# Nanobody design against a DUF86 domain-containing protein

The target is a DUF86 domain-containing protein from Eubacteriales.

Target sequence: MPRIEDSERDINIISHILDYCRDIETTHAEFSRSKEKFFLTRTYQNAVGMCVLQIGELVKHLSPAFTKAHPSIDWRSAARARDIYAHHYGRMDFEIAWETATTVIDELTAFCEEYLS

Starting nanobody, numbered sequentially along the chain: EVQLVESGGGLVQPGGSLRLSCAASGFTFYRYPMSWVRQAPGKGLEWVSYISAGGGTINYADSVKGRFTISRDNSKNTLYLQMNSLRAEDTASYYCARISYVTGKPSVWGQGTLVTVSS

All structures and binding effects described here are computed predictions, not measurements.

## Step 1: Y30W, Y32H, Y101I

The nanobody mutations Y30W, Y32H and Y101I are together predicted to destabilize the complex severely. In CDR1, Y30 rests on target D106 and Y32 on target A110. In CDR3, Y101 lies against target I73, E107, A110 and F111, while its backbone hydrogen-bonds to target S72 and E114. Short, branched isoleucine may fill that broad site poorly, but the variant has no reliable pose to inspect. The starting design remains the incumbent, the best design so far.

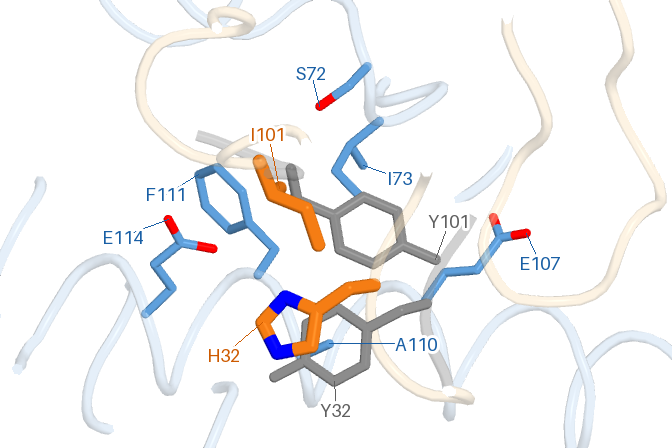
Y101I and Y32H near target S72, I73, A110 and F111, with old side chains gray, new ones orange and target residues blue. Throughout, dashed lines are the polar contacts of just the one model drawn; the text counts only contacts that most of the models share.

## Step 2: Y32I, G104I

Pairing Y32I with G104I is expected to hurt. The first removes the ring that meets target A110. The second puts a branched side chain at a CDR3 glycine with no steady target contact, which could restrict the loop's shape. The variant cannot be placed with confidence, and neither mutation is kept.

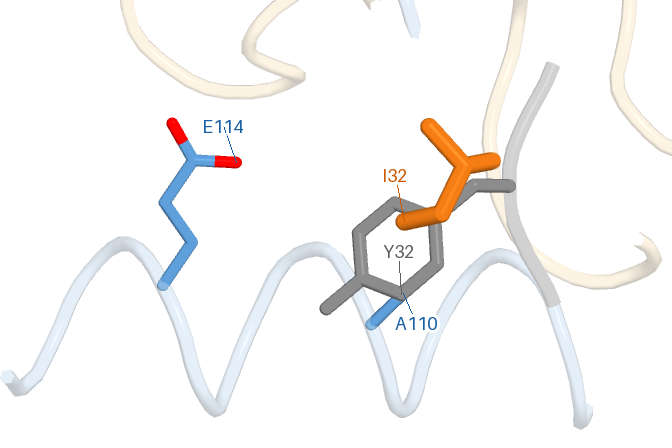
Y32I beside target A110 and E114.

## Step 3: Y101M, T103S

With Y101M and T103S, the nanobody is predicted to bind more tightly. M101 preserves the tyrosine's packing and its backbone hydrogen bond to target E114, and now packs against target S72 instead of hydrogen-bonding to it. Nanobody S103 grazes S72, where the threonine made no steady contact. Elsewhere, nanobody R31 trades a salt bridge with target D106 for one with E113, and nanobody A53 settles against target E107.

Flexible, unbranched methionine may adapt well to the hydrophobic patch at target I73 and F111, although the two mutations share the credit. This variant becomes the incumbent.

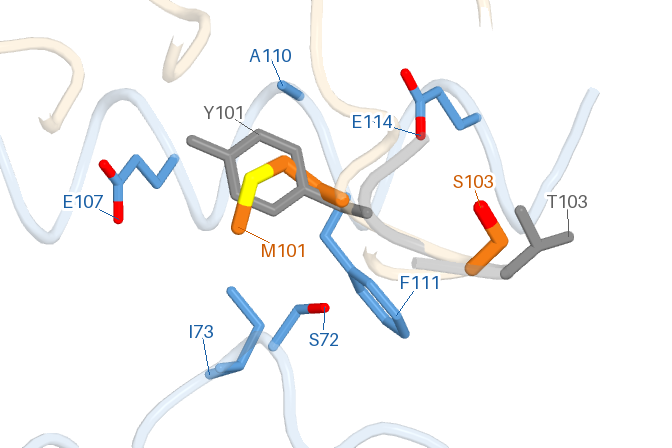
Y101M and T103S with target S72, I73, E107, A110, F111 and E114.

## Step 4: Y30I, G104N

Y30I combined with G104N is predicted to be very damaging. The incumbent's Y30 lies against target R33 and D106, and its G104 brushes target S72. Isoleucine offers those charged residues no polar group, and asparagine crowds a position that had no side chain. With no dependable pose, either explanation is tentative, and the incumbent stands.

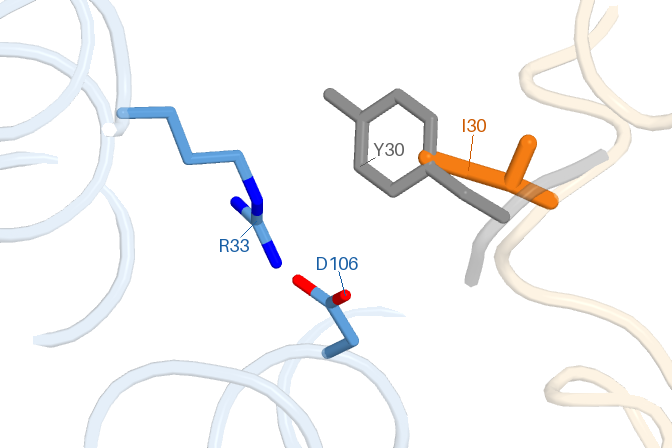
Y30I near target R33 and D106.

## Step 5: R31S, G54P, R98F

Introducing R31S, G54P and R98F is predicted to weaken binding greatly. Nanobody R31 forms salt bridges with target E25 and E113 and packs on D106 and T109, a span that serine cannot cover. Nanobody G54 in CDR2 and R98 in CDR3 only skim target T103 and E114, respectively. Losing two positive charges near an acidic surface may matter, as may proline's rigidity. No convincing pose emerges, and the set is dropped.

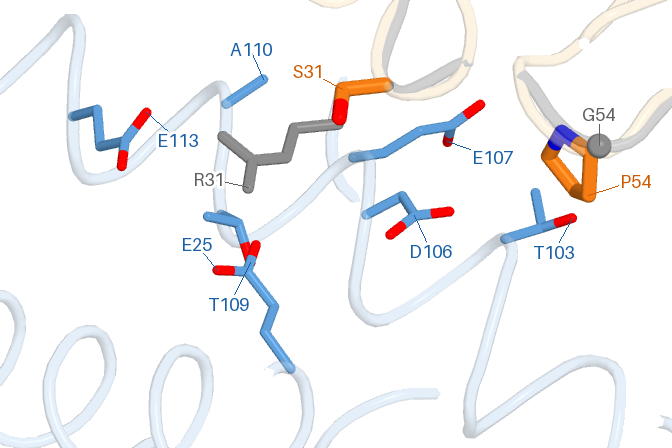
R31S and G54P laid onto the earlier design's pose, near target E25, T103, D106 and E113.

## Step 6: Y30R, G54R, M101I

The combination of Y30R, G54R and M101I is expected to hurt badly. The arginines replace a tyrosine lying on target R33 and D106 and a glycine beside target T103, while isoleucine replaces the methionine on target I73 and F111. The binding mode becomes uncertain. Isoleucine at 101 also appears in step 1, making it a suspect, though it is never tested alone. The incumbent is unchanged.

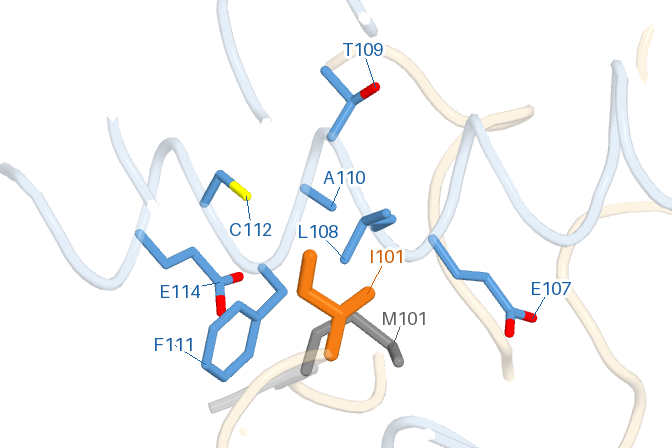
M101I laid onto the earlier design's pose, beside target E107, A110, F111 and E114.

## Step 7: S52K, V102W

Together, S52K and V102W are predicted to be highly harmful. Nanobody S52, in CDR2, only just reaches target E107, so lysine might seem a suitable partner. Nanobody V102, however, already sits against target F111, E114 and Y115, where tryptophan may be too bulky. The model finds no trustworthy arrangement, and both mutations are discarded.

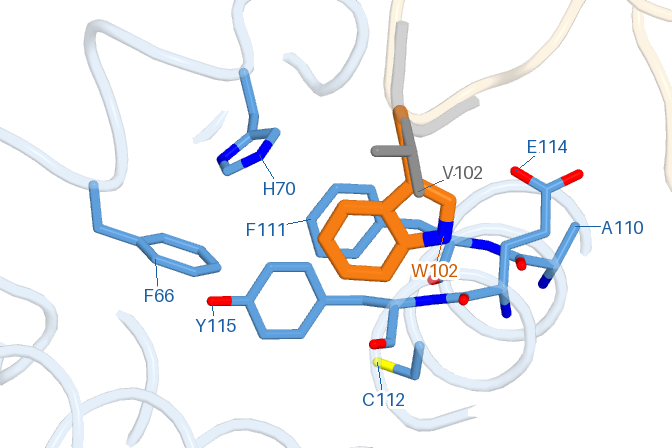
V102W laid onto the earlier design's pose, among target H70, F111, E114 and Y115.

## Step 8: Y32N

On its own, Y32N is predicted to be helpful. The tyrosine packed on target A110, whereas the smaller, polar asparagine makes only glancing contact. Nanobody M101 also loses its packing on A110 and its backbone hydrogen bond to target E114. These losses do not explain the gain, but the ring at 32 is evidently dispensable in the model. N32 joins the incumbent.

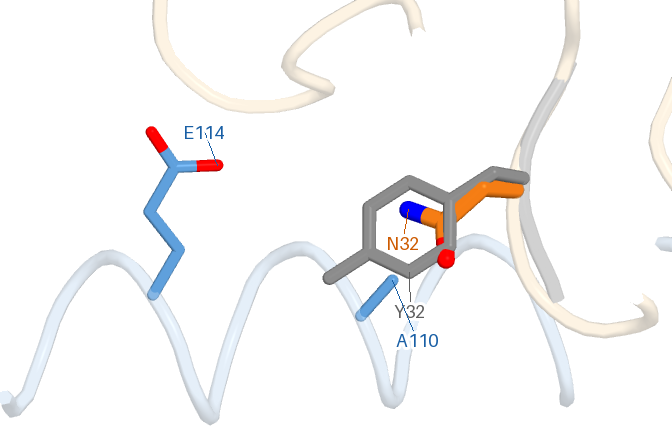
Y32N next to target A110 and E114.

## Step 9: K105E

The single mutation K105E is predicted to destabilize the complex sharply. Neither side chain at this CDR3 position contacts the target steadily, and the only contact lost is between nanobody Y30 and target R33. That hardly accounts for so large an effect. Long-range repulsion is plausible, since a positive charge turns negative in a nanobody facing many acidic residues. K105 stays.

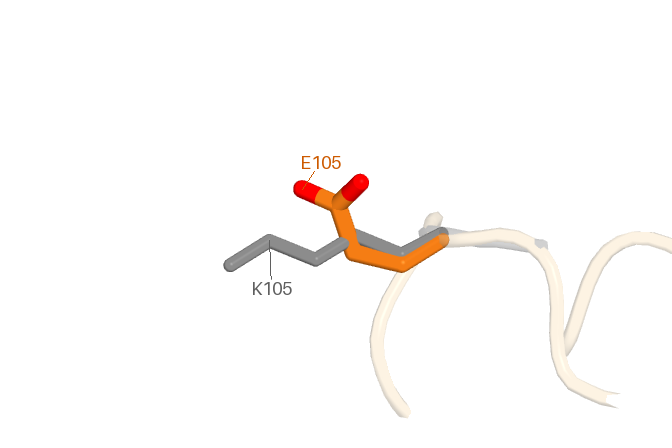
K105E, with no target residue close enough to be drawn.

## Step 10: Y30P, R31E

A variant carrying Y30P and R31E is predicted to bind far more weakly. In the incumbent, Y30 hydrogen-bonds to target E25 and packs on R33 and D106, while nanobody R31 pairs with target E25 and E113. Proline removes the hydroxyl and constrains CDR1, and glutamate probably turns attraction into repulsion. The variant lacks a credible pose and is set aside.

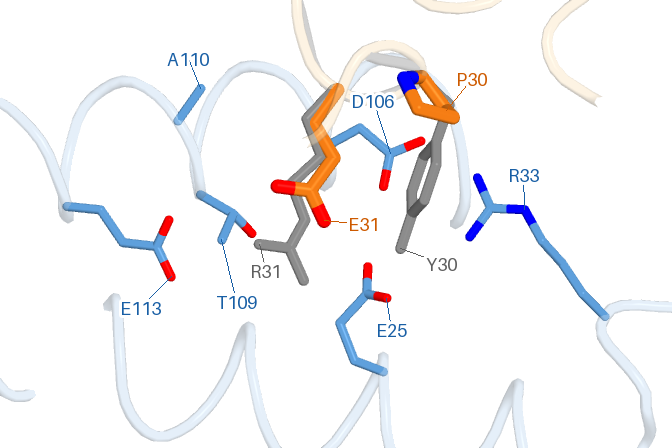
R31E and Y30P laid onto the earlier design's pose, near target E25, R33, D106 and E113.

## Step 11: R31Y, S52H, G104P

R31Y, S52H and G104P are jointly predicted to be very harmful. Tyrosine gives up the arginine's salt bridges to target E25 and E113. Histidine adds a ring where serine lightly touched target T103 and E107, and proline stiffens CDR3 beside target S72. The pose is too uncertain to show which matters most, and the incumbent holds.

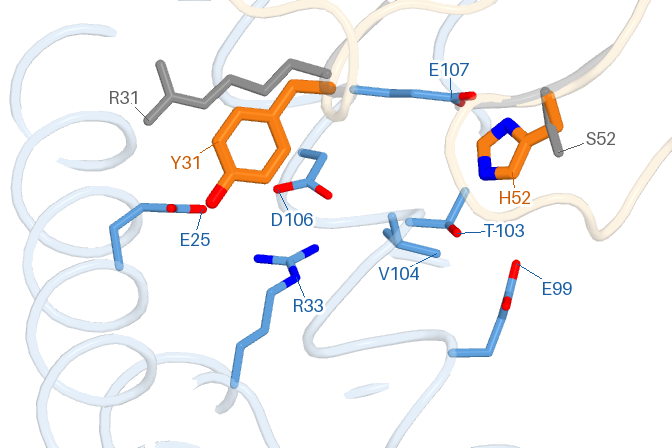
R31Y and S52H laid onto the earlier design's pose, near target E25, T103, D106 and E107.

## Step 12: Y30D, V102S

Making Y30D and V102S is expected to hurt considerably. Aspartate brings negative charge to a position beside target E25 and D106. Serine replaces the valine on target F111 and Y115 with a small polar group, probably sacrificing hydrophobic packing. No well-defined complex results, and neither mutation carries forward.

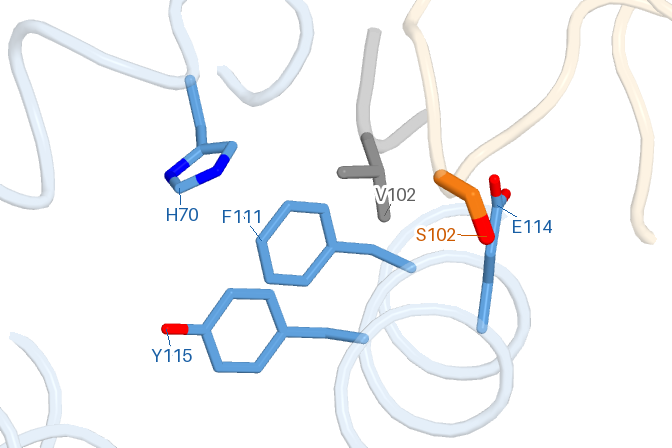
V102S laid onto the earlier design's pose, beside target H70, F111, E114 and Y115.

## Step 13: Y30R, R31Y, S52R

The set Y30R, R31Y and S52R is predicted to be advantageous. Nanobody R30 retains the packing on target R33 and D106 and forms salt bridges with E25 and D106, despite lying near the like charge of R33. Nanobody Y31 gives up the old arginine's salt bridges but still packs on target D106 and T109. Nanobody R52 turns serine's faint contacts into packing on target T103 and E107, plus a salt bridge to E107.

Y30R and R31Y each appeared in an unfavorable set, in steps 6 and 11, so a set's outcome need not apply to each member. Here R30 appears to take over the pairing with target E25 that R31 supplied. All three mutations enter the incumbent.

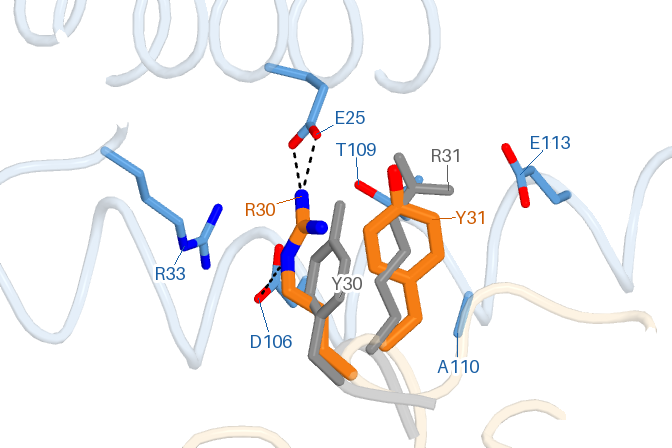
R31Y and Y30R with target E25, R33, D106, T109 and E113.

## Step 14: Y31H, R52K, M101D

Y31H, R52K and M101D in combination are predicted to be severely damaging. Histidine offers a smaller ring to target D106 and T109. Lysine keeps the charge facing target E107 but lacks arginine's broad guanidinium group. Aspartate looks the least suitable, placing a negative charge against target I73, F111 and E107. No reliable pose is available to confirm this, and the incumbent remains.

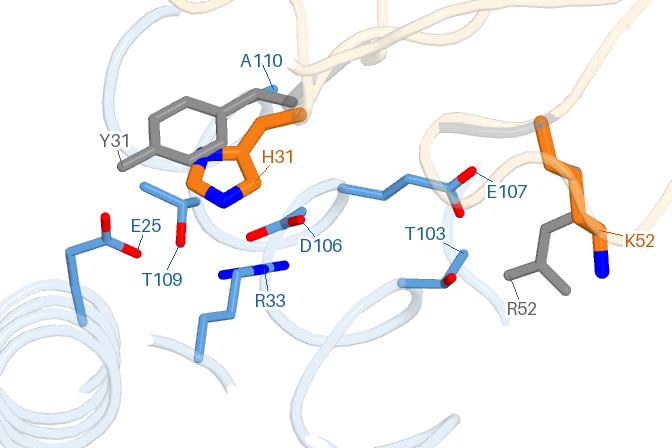
Y31H and R52K laid onto the earlier design's pose, near target T103, D106, E107 and T109.

## Step 15: Y31N, A53P, M101L

With Y31N, A53P and M101L, the nanobody is predicted to bind much more weakly. Asparagine has less surface to lay on target D106 and T109. The incumbent's A53 hydrogen-bonds to target E107 through its backbone, and proline has no amide hydrogen to donate. Leucine stays hydrophobic, but its branching may fit less well by target I73 and F111. The placement is unresolved, and the set is rejected.

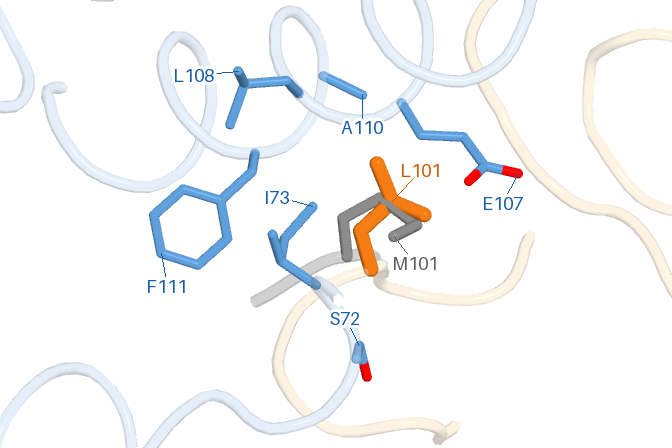
M101L laid onto the earlier design's pose, near target S72, I73, E107 and F111.

## Step 16: R30W, S100N, V102Y

Applying R30W, S100N and V102Y is predicted to destabilize the complex greatly. Tryptophan cannot form R30's salt bridges to target E25 and D106. Asparagine may disturb the hydrogen bond from nanobody S100 to target E114, and tyrosine may crowd target F111 and Y115, as suspected for tryptophan in step 7. The variant docks without confidence and is not retained.

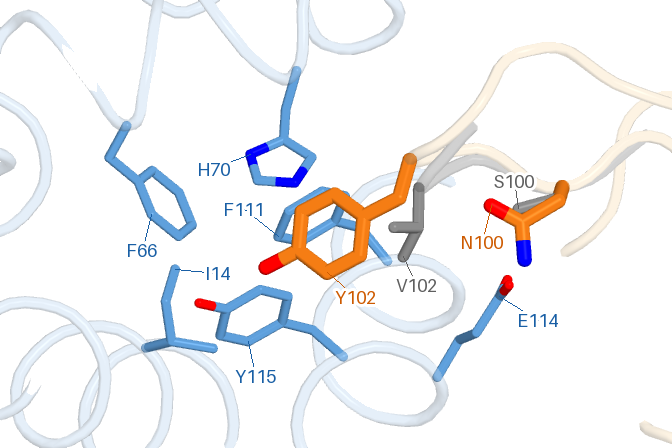
V102Y and S100N laid onto the earlier design's pose, near target H70, F111, E114 and Y115.

## Step 17: R52S

Reverting one position with R52S is expected to hurt substantially. Serine cannot reproduce the arginine's salt bridge to target E107 or its reach across target T103, and the pose is no longer dependable. This isolates one mutation from step 13: with R30 and Y31 present, the predicted interface relies heavily on R52. The incumbent keeps it.

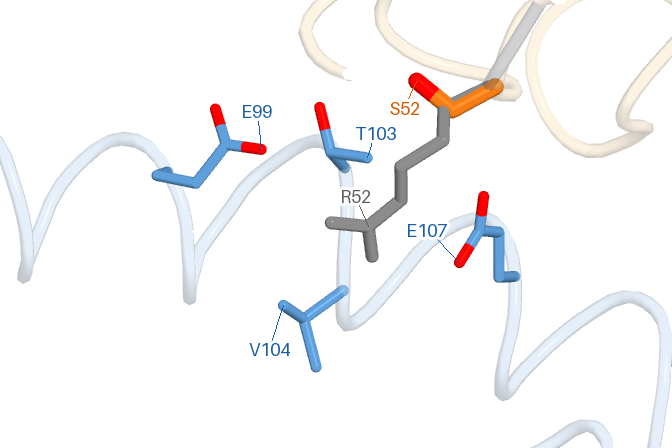
R52S laid onto the earlier design's pose, near target E99, T103, V104 and E107.

## Step 18: R30Y, Y31R

The double reversion R30Y and Y31R is predicted to be strongly harmful. Nanobody Y30 still packs on target R33 and D106, but a hydrogen bond to E25 replaces the salt bridges to E25 and D106. Nanobody R31 packs on target D106 and T109 and pairs with E113. Net charge is unchanged, suggesting that, alongside R52, the arginine is better placed at 30. The incumbent retains R30 and Y31.

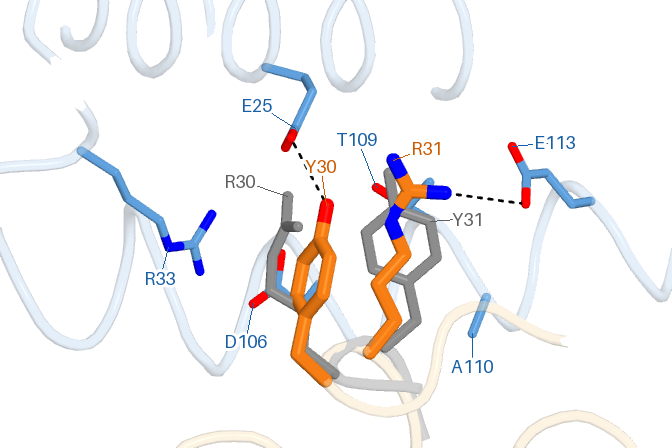
Y31R and R30Y with target E25, R33, D106, T109 and E113.

## Step 19: G54H

G54H alone is predicted to be very damaging. Glycine only grazed target T103, whereas histidine packs on T103 and D106 and hydrogen-bonds to D106. Nanobody M101 regains its backbone hydrogen bond to target E114, while nanobody A53 loses its packing on target E107. The contacts do not readily explain the outcome. CDR2 may need glycine's flexibility, which would also fit steps 5 and 6. G54 stays.

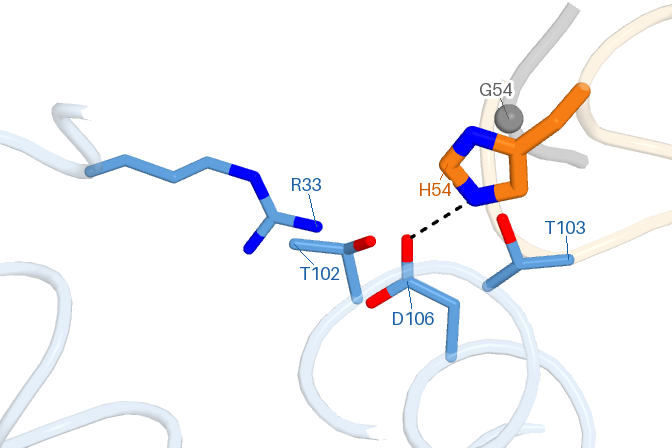
G54H beside target R33, T102, T103 and D106.

## The final design

The best design is the incumbent from step 13, carrying Y30R, R31Y, Y32N, S52R, Y101M and T103S. It is predicted to bind far more tightly than the starting nanobody, and its interface is modelled with confidence.

Final sequence: EVQLVESGGGLVQPGGSLRLSCAASGFTFRYNPMSWVRQAPGKGLEWVSYIRAGGGTINYADSVKGRFTISRDNSKNTLYLQMNSLRAEDTASYYCARISMVSGKPSVWGQGTLVTVSS

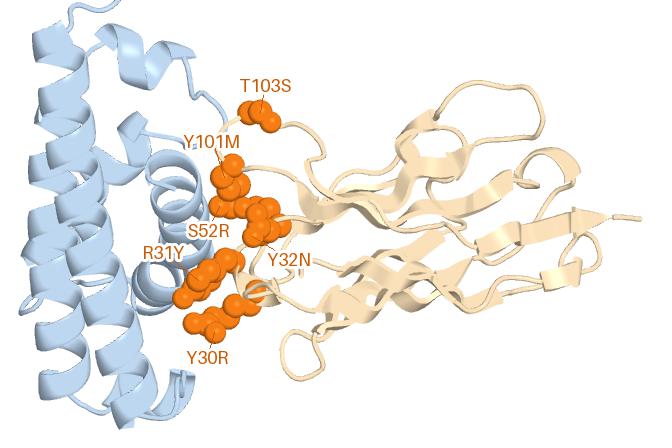
The whole final complex, with the target pale blue, the nanobody pale orange and side chains that differ from the start as orange spheres.

## What this target wants from a binder

The predictions favor arginines placed at specific sites on the target's acidic helical surface. Nanobody R30 pairs with target E25 and D106, with Y31 packing on target D106 and T109 beside it. Nanobody R52 pairs with target E107, which also receives a backbone hydrogen bond from nanobody A53.

In CDR3, they favor modest hydrophobic side chains: flexible M101 against target I73 and F111, and compact V102 against target F111 and Y115. Nanobody S100 hydrogen-bonds to target E114, and the backbone of nanobody G104 to target S72. Asparagine is preferred to tyrosine at nanobody position 32, for reasons the contacts leave open.

The clearest things to avoid in the nanobody, each predicted to be harmful alone, are serine in place of R52, glutamate at 105 and histidine at 54. Evidence from combined mutations is less direct, but it argues against other new acidic residues, prolines in the loops, branched side chains at 101, aromatic or polar replacements at 102, and replacing the glycine at 104.